The target was the ferrous iron transporter FeoA-like domain-containing protein from a Thermoprotei archaeon.

Target sequence: MPSLSVNNKVFRITEVRGGLSLLQKLIPFGIYPGAKIKVLSIGRKGVLIEVNNSIVFLDNKIFSKIYYRG

Starting nanobody, numbered sequentially along the chain: QVQLVESGGGLVQAGGSLRLSCAASGYSISSLNMGWFRQAPGKEREGVAAMISATGLTLYADSVKGRFTISRDKGKNTVYLQMDSLKPEDTATYYCAAQHPGRYSPGWTQWGQGTQVTVSS

Modelled complex:
């Protein structure tokens, strides 16, 4: 049978590096300090997250600037 | 659809202060992420300050941190930008913008027409 990895862990964003120049672009997706996220999938080109009841793909450059904890 | 009207711009000497207002109608600002942006001639528009509706978090560009303060008056449905210790580099057209949280949106979708701030040396 296929191996299925289920991640229901909710993390909170603690910091987004890159200042408001990046944050102004991320705020419309619900991404900012204090927001809750789930990491759904990690691939070679980026990360699929659930935030604000939406699914957002973030490339590796952007995701590397997002800090979070459980 | 929210309508946004900025006011309070003008000419001021370096070191001076101005307070910008952004009167909103059509939606409560308590339900919106609000932002102040500016654009100088020949430059890209840049975010100056933002307020996150869900948390009340305020965010600032590094160039204005400690000098500018975003605030709101829910009763007047108005967002403010208090600008202190103004520098000639702050000269720009200032725009109020809104983003509806909880809906898919590719960006800040509602904009005022802008108010000019000119800081003389």
């Amino acid at each position: 049978m296929p191996s299925l990895s289920v991640n229901n862990k909710v993390f909170r964003i603690t910091e987004v590096r890159g200042g408001l120049s990046l944050l102004q672009k991320l705020i419309p997706f619900g991404i900012y300090p204090g927001a809750k996220i789930k990491v759904l999938s990690i691939g070679r080109k980026g990360v699929l997250i659930e935030v604000n009841n939406s699914i957002v793909f973030l490339d590796n450059k952007i995701f590397s600037k997002i800090y979070y904890r459980g | 659809q929210v309508q946004l009207v900025e006011s309070g711009g003008g000419l001021v000497q370096a070191g001076g202060s101005l307070r910008l207002s952004c009167a909103a109608s059509g939606y409560s600002i308590s339900s919106l992420n609000m932002g102040w942006f500016r654009q100088a001639p020949g430059k890209e528009r840049e975010g100056v300050a933002a307020m996150i509706s869900a948390t009340g978090l305020t965010l600032y560009a590094d160039s204005v941190k400690g000098r500018f303060t975003i605030s709101r008056d829910k009763g007047k449905n108005t967002v403010y930008l208090q600008m202190d210790s103004l520098k000639p580099e702050d000269t720009a057209t200032y725009y109020c913008a809104a983003q509806h949280p909880g809906r898919y949106s590719p960006g800040w979708t509602q904009w005022g027409q802008g108010t000019q701030v000119t800081v003389s040396s």

All structures and changes in binding came from computation, not measurement.

## Variant 1

The starting nanobody, as first parent, received p.Tyr104Phe, p.Ser105Gly and p.Trp108His in CDR3. Tyr104 had no stable contact, Ser105 grazed target Pro28, and Trp108 lay against target Ile27 while hydrogen-bonding to the backbone of target Gln24.

With these mutations, the complex was predicted to form far less readily. No reliable binding geometry emerged. Histidine may have been too small to do both of tryptophan's jobs, although that mutation was not isolated.

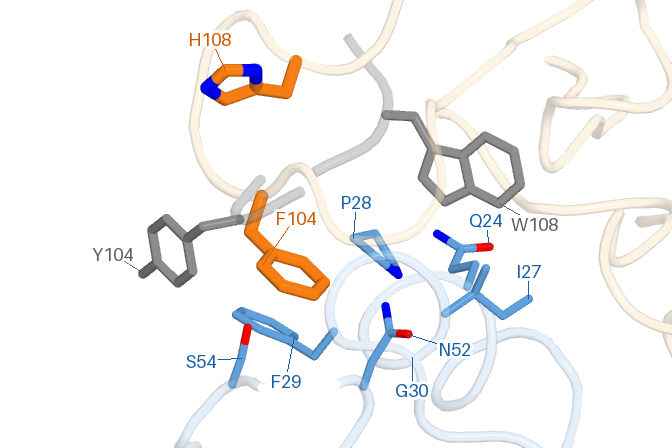
Mutations p.Tyr104Phe and p.Trp108His near target Gln24, Ile27 and Phe29, with old side chains gray, new ones orange and target residues blue. Each close-up shows one of several predicted models, with close polar atoms joined by dashes; the description keeps to bonds found in a majority of the models.

## Variant 2

Next came p.Asn33Met in CDR1, p.Leu57Trp in CDR2 and p.Ser105Tyr. Asn33 had rested on target Ile27 and Leu57 on target Pro33, while Ser105 brushed target Pro28.

The combination appeared highly detrimental to predicted binding. The nanobody could not be placed with confidence, perhaps because the larger side chains crowded the interface.

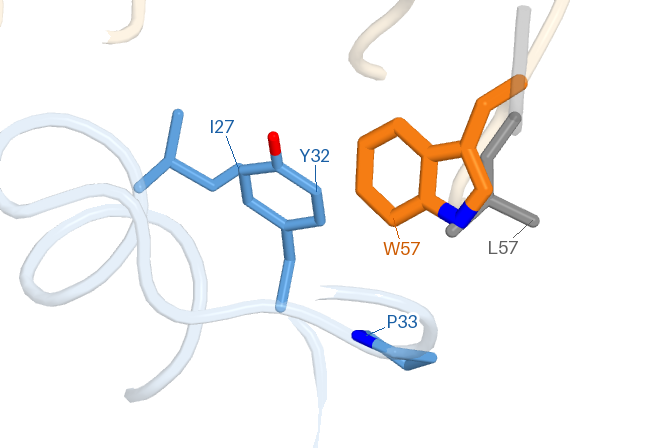
Mutation p.Leu57Trp beside target Ile27, Tyr32 and Pro33.

## Variant 3

This variant combined p.Leu57Arg with p.Gln99Arg and p.Gly102Phe in CDR3. Leu57 and Gln99 had sat against target Pro33 and Pro28, respectively, and Gly102 just reached target Asn52.

Carrying these mutations, the binder was expected to attach much less firmly. Its position was uncertain. Charged arginines were plausibly poor partners for the nonpolar proline rings.

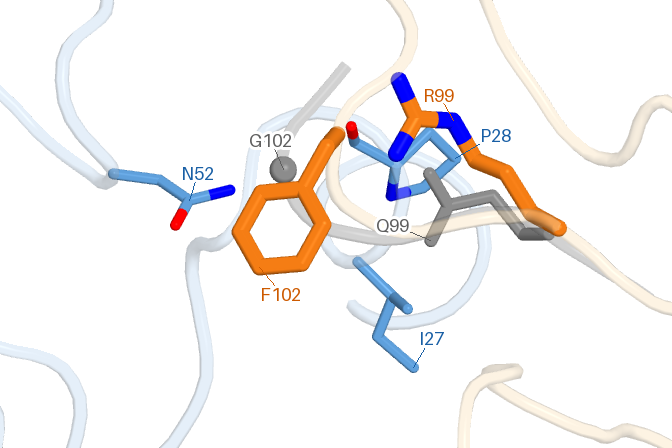
Mutations p.Gln99Arg and p.Gly102Phe with target Ile27, Pro28 and Asn52.

## Variant 4

Here p.Asn33Arg accompanied p.Leu59Tyr in CDR2. Asn33 had contacted target Ile27, and Leu59 had met target Leu23, both helical residues.

For this variant, predicted affinity fell far below the parent's. No dependable contacts could be read. Tyrosine may have fitted poorly where leucine had met leucine, but the pair could not show what either mutation did alone.

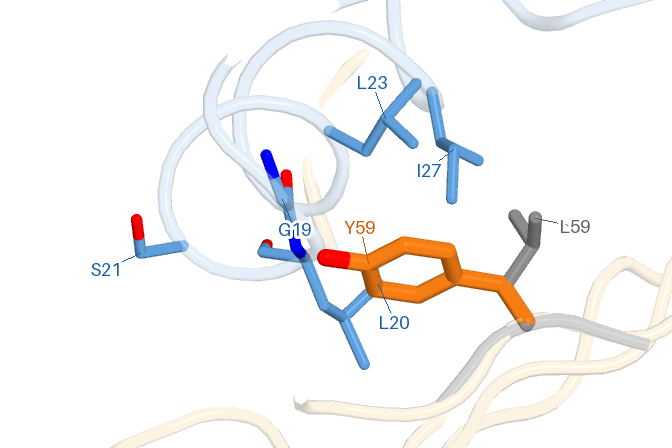
Mutation p.Leu59Tyr near target Leu20, Leu23 and Ile27.

## Variant 5

The mutations were p.Asn33Gly and, in CDR3, p.Gly107Val. Asn33 had leaned on target Ile27, while Gly107 skimmed target Pro28.

Once the binder took both, its modelled complex formed far less readily. No convincing arrangement was found. Glycine left no side chain to cover target Ile27, which may have contributed.

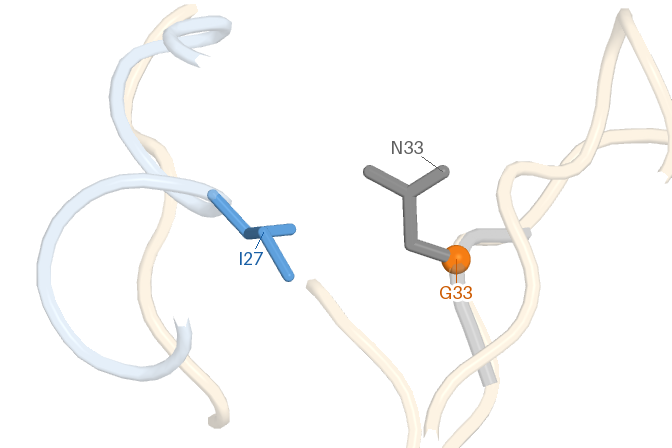
Mutation p.Asn33Gly beside target Ile27.

## Variant 6

CDR3 received p.Tyr104Thr and p.Trp108Asp. Tyr104 had lacked a steady partner, whereas Trp108 engaged target Gln24 and Ile27.

The pair appeared severely detrimental to computed binding. The binding mode was unresolved. Losing Trp108 was the likelier cause, since aspartate offers neither a broad nonpolar face nor a side-chain donor for a backbone carbonyl.

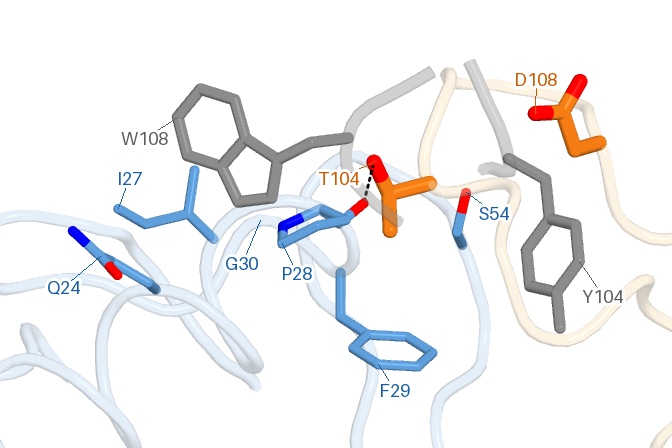
Mutations p.Tyr104Thr and p.Trp108Asp with target Gln24, Ile27 and Phe29.

## Variant 7

Mutations p.Gln99Trp and p.Gly107Glu both lay near target Pro28, which Gln99 had pressed against and Gly107 had only grazed.

Carrying them, the binder was predicted to attach far less firmly. It had no trustworthy placement. A bulky ring, a new charge or lost glycine flexibility could each have disturbed the fit around that proline.

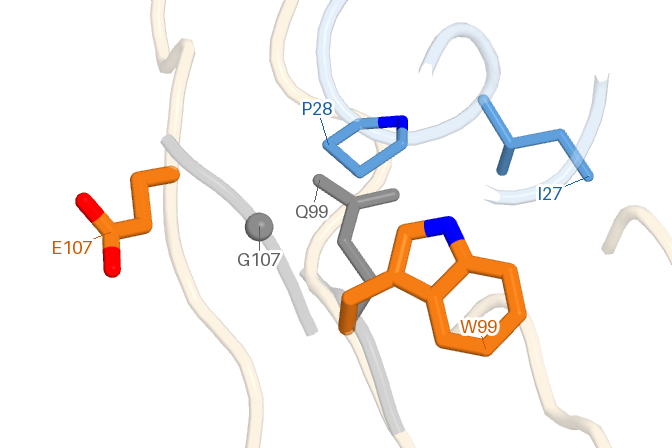
Mutations p.Gln99Trp and p.Gly107Glu near target Ile27 and Pro28.

## Variant 8

This variant introduced p.Arg103Ile and p.Gly107Tyr at CDR3 positions that had made only glancing contact with target Pro28.

Its computed affinity dropped steeply relative to the parent's. The complex was poorly defined, and such marginal original contacts did not explain the loss.

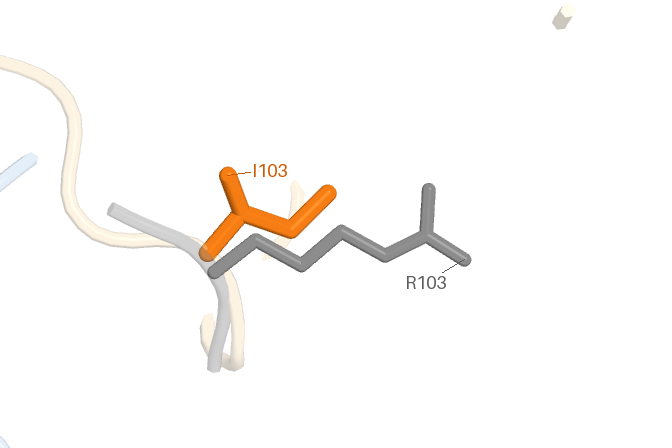
Mutation p.Arg103Ile, with no target residue near enough to be drawn.

## Variant 9

In CDR2, p.Ala50Gln replaced a residue lightly touching target Leu20 and Ile27. Alongside it, p.Ser105Trp replaced one brushing target Pro28.

With both in place, the complex was expected to form far less readily. No clear orientation emerged. A longer, polar glutamine may have suited that hydrophobic patch poorly, though tryptophan's bulk could also have mattered.

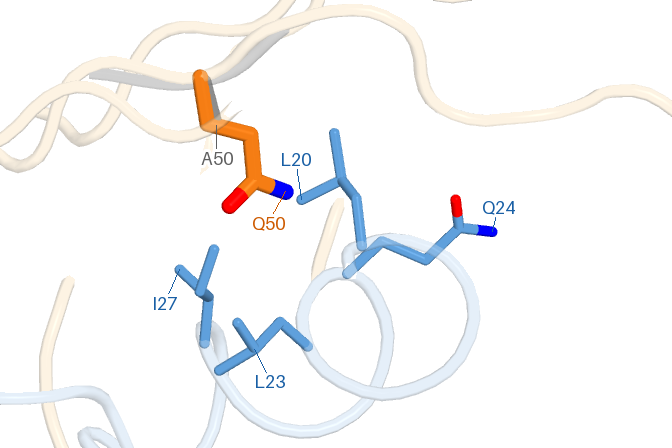
Mutation p.Ala50Gln facing target Leu20, Leu23, Gln24 and Ile27.

## Variant 10

CDR3 took p.Gln99Val and p.Pro106Arg. Gln99 had rested on target Pro28, which Pro106 scarcely reached.

The pair appeared beneficial to predicted binding, and this variant became the parent. Val99 kept the contact with target Pro28, and Arg106 grazed target Phe29. Elsewhere in the binder loop, Pro101 gained a backbone hydrogen bond to target Asn52, Tyr104 met target Val56, and Ser105 bonded backbone to backbone with target Pro28. Compact, nonpolar valine probably suited the proline ring, and removing binder Pro106 may have let the loop settle differently. Neither mutation could be credited alone.

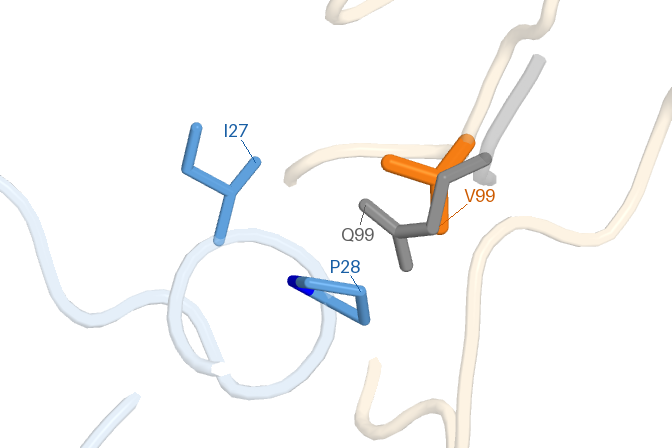
Mutation p.Gln99Val beside target Ile27 and Pro28.

## Variant 11

The new parent received p.Val99Trp, p.Tyr104Phe and p.Gly107Glu. Val99 had contacted target Pro28, Gly107 had skimmed it, and Tyr104 had lain across target Phe29, Ser54 and Val56.

Carrying this set, the binder was modelled as attaching far less firmly. Its placement was unreliable. Variant 7 had shared Trp99 and Glu107, suggesting that one or both mattered more than the missing tyrosine hydroxyl.

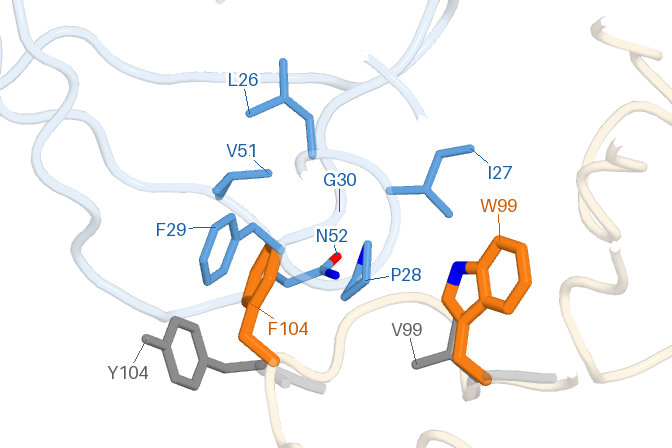
Mutations p.Tyr104Phe and p.Val99Trp near target Ile27, Pro28 and Phe29.

## Variant 12

This set comprised p.Ala54Val in CDR2, p.Ser105Pro and p.Trp108Ser. Ala54 had brushed target Tyr32, Ser105 had shared a backbone hydrogen bond with target Pro28, and Trp108 had bonded to target Gln24 while covering target Ile27 and Pro28.

For this variant, predicted affinity fell sharply against the parent. No credible geometry remained. Proline lacks a backbone NH and serine lacks tryptophan's reach, so both hydrogen bonds were plausibly lost, along with aromatic packing.

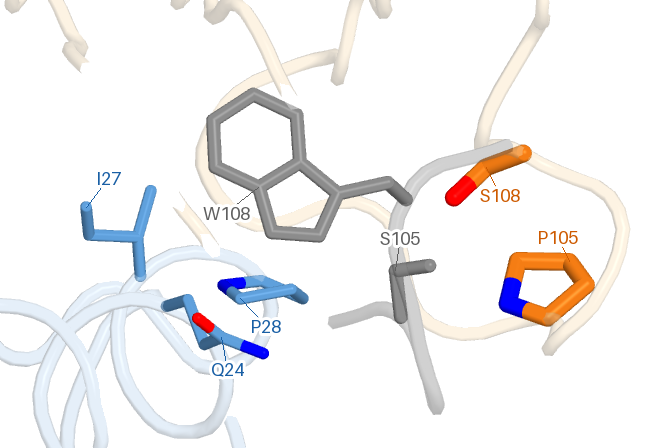
Mutations p.Trp108Ser and p.Ser105Pro with target Gln24, Ile27 and Pro28.

## Variant 13

Consecutive CDR3 residues changed through p.Arg103Asn, p.Tyr104Val and p.Ser105Gln. Arg103 had grazed target Pro28 and Asn52, Tyr104 had covered target Phe29, Ser54 and Val56, and Ser105 had bonded to target Pro28.

After these mutations, the complex was predicted to form about as readily, and the parent was kept. Asn103 made the same light contacts, Val104 retained target Phe29 and Ser54, and Gln105 preserved the packing and backbone bond at target Pro28. A bond between backbones needs no particular side chain, which probably helped explain the tolerance.

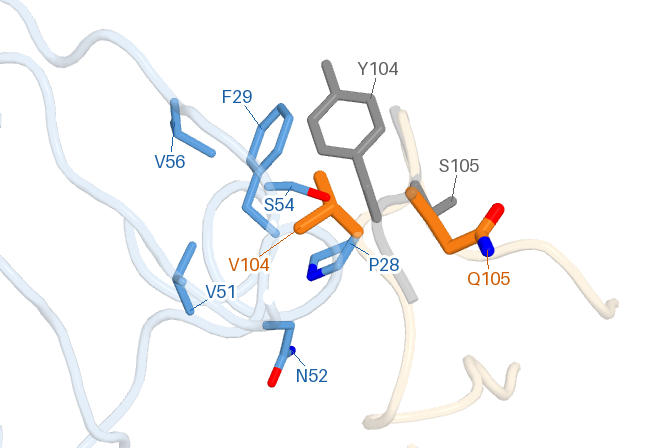
Mutations p.Tyr104Val and p.Ser105Gln near target Pro28, Phe29, Ser54 and Val56.

## Variant 14

Here p.Ile52Leu in CDR2 joined p.Tyr104Glu and p.Gly107Tyr. Ile52 had sat against target Ile27 and Tyr32, Tyr104 had spanned target Phe29, Ser54 and Val56, and Gly107 had just reached target Pro28.

The set appeared detrimental to modelled binding. Leu52 and Tyr107 kept their predecessors' contacts, but Glu104 held only target Ser54. Binder Ser105 traded packing for a further hydrogen bond at target Pro28, and Arg106 settled against target Phe29. Placing a carboxylate beside a largely nonpolar patch may have outweighed those gains.

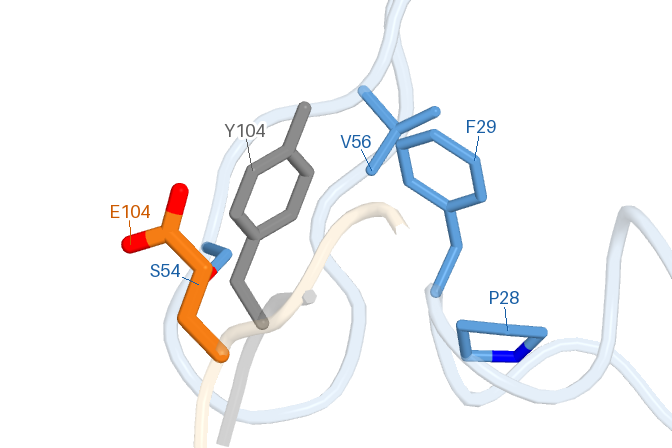
Mutation p.Tyr104Glu beside target Phe29, Ser54 and Val56.

## Variant 15

The mutations were p.Asn33Arg, p.Tyr104Ser and p.Gly107Ser. Asn33 had leaned on target Ile27, Tyr104 had covered target Phe29, Ser54 and Val56, and Gly107 had brushed target Pro28.

Carrying these, the binder was predicted to attach more firmly, and it became the parent. Arg33 still lay against target Ile27 and added hydrogen bonds to the backbone of target Ile27 and Pro28. Ser107 stayed marginal and Ser104 had no steady partner. Binder Pro101 and Ser105 lost their hydrogen bonds, and Ser105 its packing too. Meanwhile, binder Leu59 gained target Leu20, Arg106 closed onto target Phe29, and Arg103 engaged target Asn53 and Ser54.

Arginine can pack with its stem while its tip donates bonds to carbonyls, which may have repaid the losses. However, Arg33 had also been in variant 4, so any benefit apparently depended on the surrounding residues.

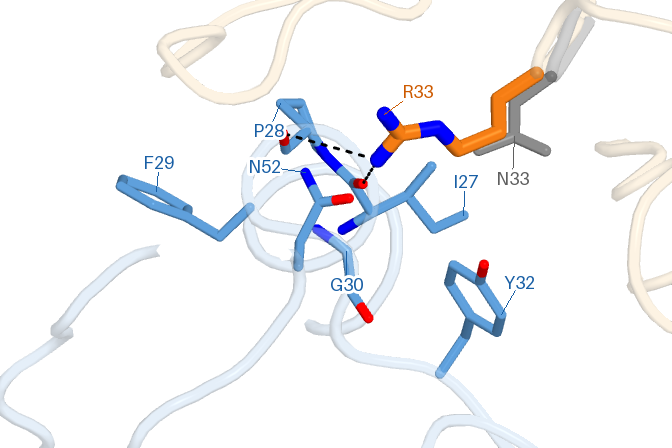
Mutation p.Asn33Arg with target Ile27, Pro28 and Tyr32.

## Variant 16

This parent received p.Arg33Ser, p.Arg103Phe and p.Arg106Glu. Arg33 had bonded to target Ile27 and Pro28, Arg103 had touched target Asn53 and made a backbone hydrogen bond to target Ser54, and Arg106 had rested on target Phe29.

For this variant, expected affinity fell relative to the parent. Ser33 hardly reached target Ile27, and Phe103 only skimmed target Pro28 and Asn52. Glu106 still met target Phe29, and binder Ser105 gained backbone bonds to target Pro28 and Phe29. These probably failed to replace what positions 33 and 103 had supplied.

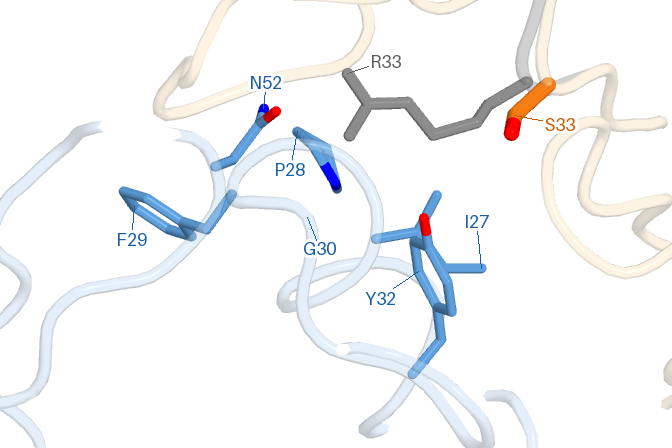
Mutation p.Arg33Ser near target Ile27, Pro28 and Phe29.

## Variant 17

Here p.Arg33Ser came with p.Arg103Gly and p.Trp108His. Arg33 had hydrogen-bonded to target Ile27 and Pro28, Arg103 to target Ser54, and Trp108 to target Gln24.

With these mutations, the complex was computed to form far less readily. No reliable structure emerged. The drop exceeded that of variant 16, which shared Ser33, pointing toward the loss of Trp108, a looser loop with Gly103, or both.

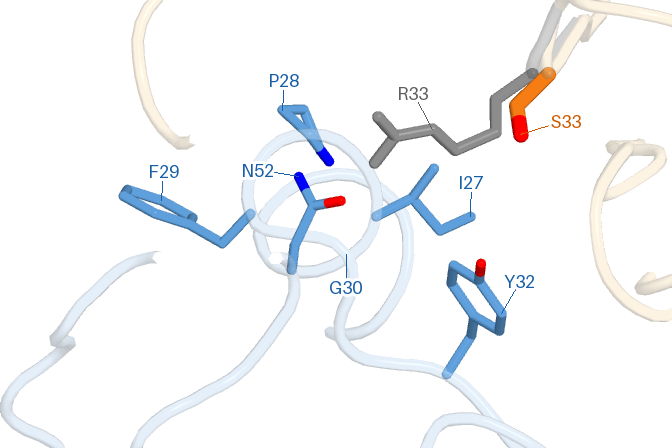
Mutation p.Arg33Ser beside target Ile27, Pro28 and Tyr32.

## Variant 18

This variant paired p.Arg33His with p.Ser107Pro. Arg33 had bonded to the backbone of target Ile27 and Pro28, while Ser107 lightly touched that proline.

The pair appeared strongly detrimental to predicted binding. His33 lay against target Ile27 and Tyr32 without those bonds, and Pro107 still grazed target Pro28. Binder Pro101 regained its bond to target Asn52, but Leu59 lost target Leu20 and Arg106 lost its packing against target Phe29. Histidine probably lacked arginine's reach, and proline may have constrained the loop beside Trp108.

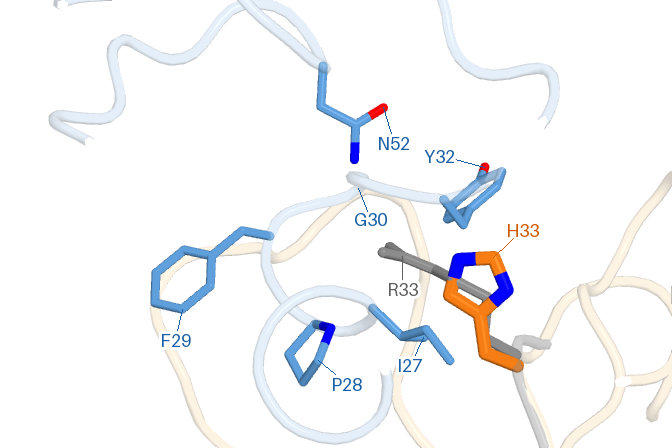
Mutation p.Arg33His with target Ile27, Pro28 and Tyr32.

## The resulting design

Variant 15 was the best overall, carrying p.Asn33Arg, p.Gln99Val, p.Tyr104Ser, p.Pro106Arg and p.Gly107Ser. It was predicted to bind far better than the starting nanobody, with moderate confidence in the modelled interface.

Final sequence: QVQLVESGGGLVQAGGSLRLSCAASGYSISSLRMGWFRQAPGKEREGVAAMISATGLTLYADSVKGRFTISRDKGKNTVYLQMDSLKPEDTATYYCAAVHPGRSSRSWTQWGQGTQVTVSS

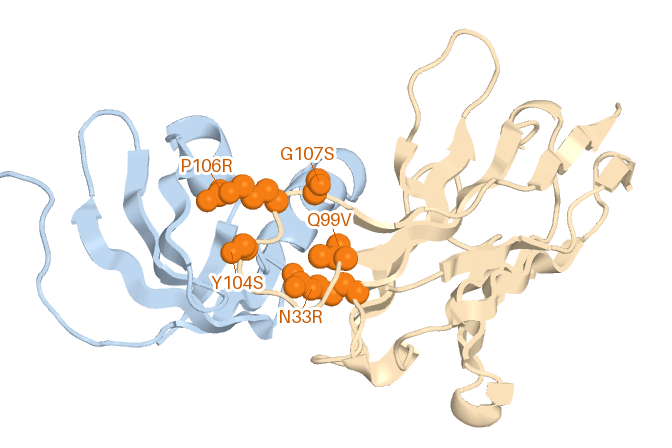
The whole final complex, with the target pale blue, the binder pale orange and side chains differing from the start as orange spheres.

The predictions favored a binder that surrounded target Ile27 and Pro28 with nonpolar surface while hydrogen-bonding to the nearby backbone. That meant tryptophan at binder position 108, a long donor such as arginine at 33, and compact valine at 99. Aliphatic Ile52, Leu57 and Leu59 covered target Ile27, Tyr32, Pro33, Leu20 and Leu23, while framework Phe37 and Gly47 met target Gln24. Binder Arg103 extended the interface to target Asn53 and Ser54, and Arg106 to target Phe29. Position 104 could accept small, uncharged residues.

The predictions disfavored replacing Trp108, putting tryptophan or arginine at 57 or 99, and introducing proline at 105 or 107. Because mutations always came in groups, these preferences were inferred from combinations.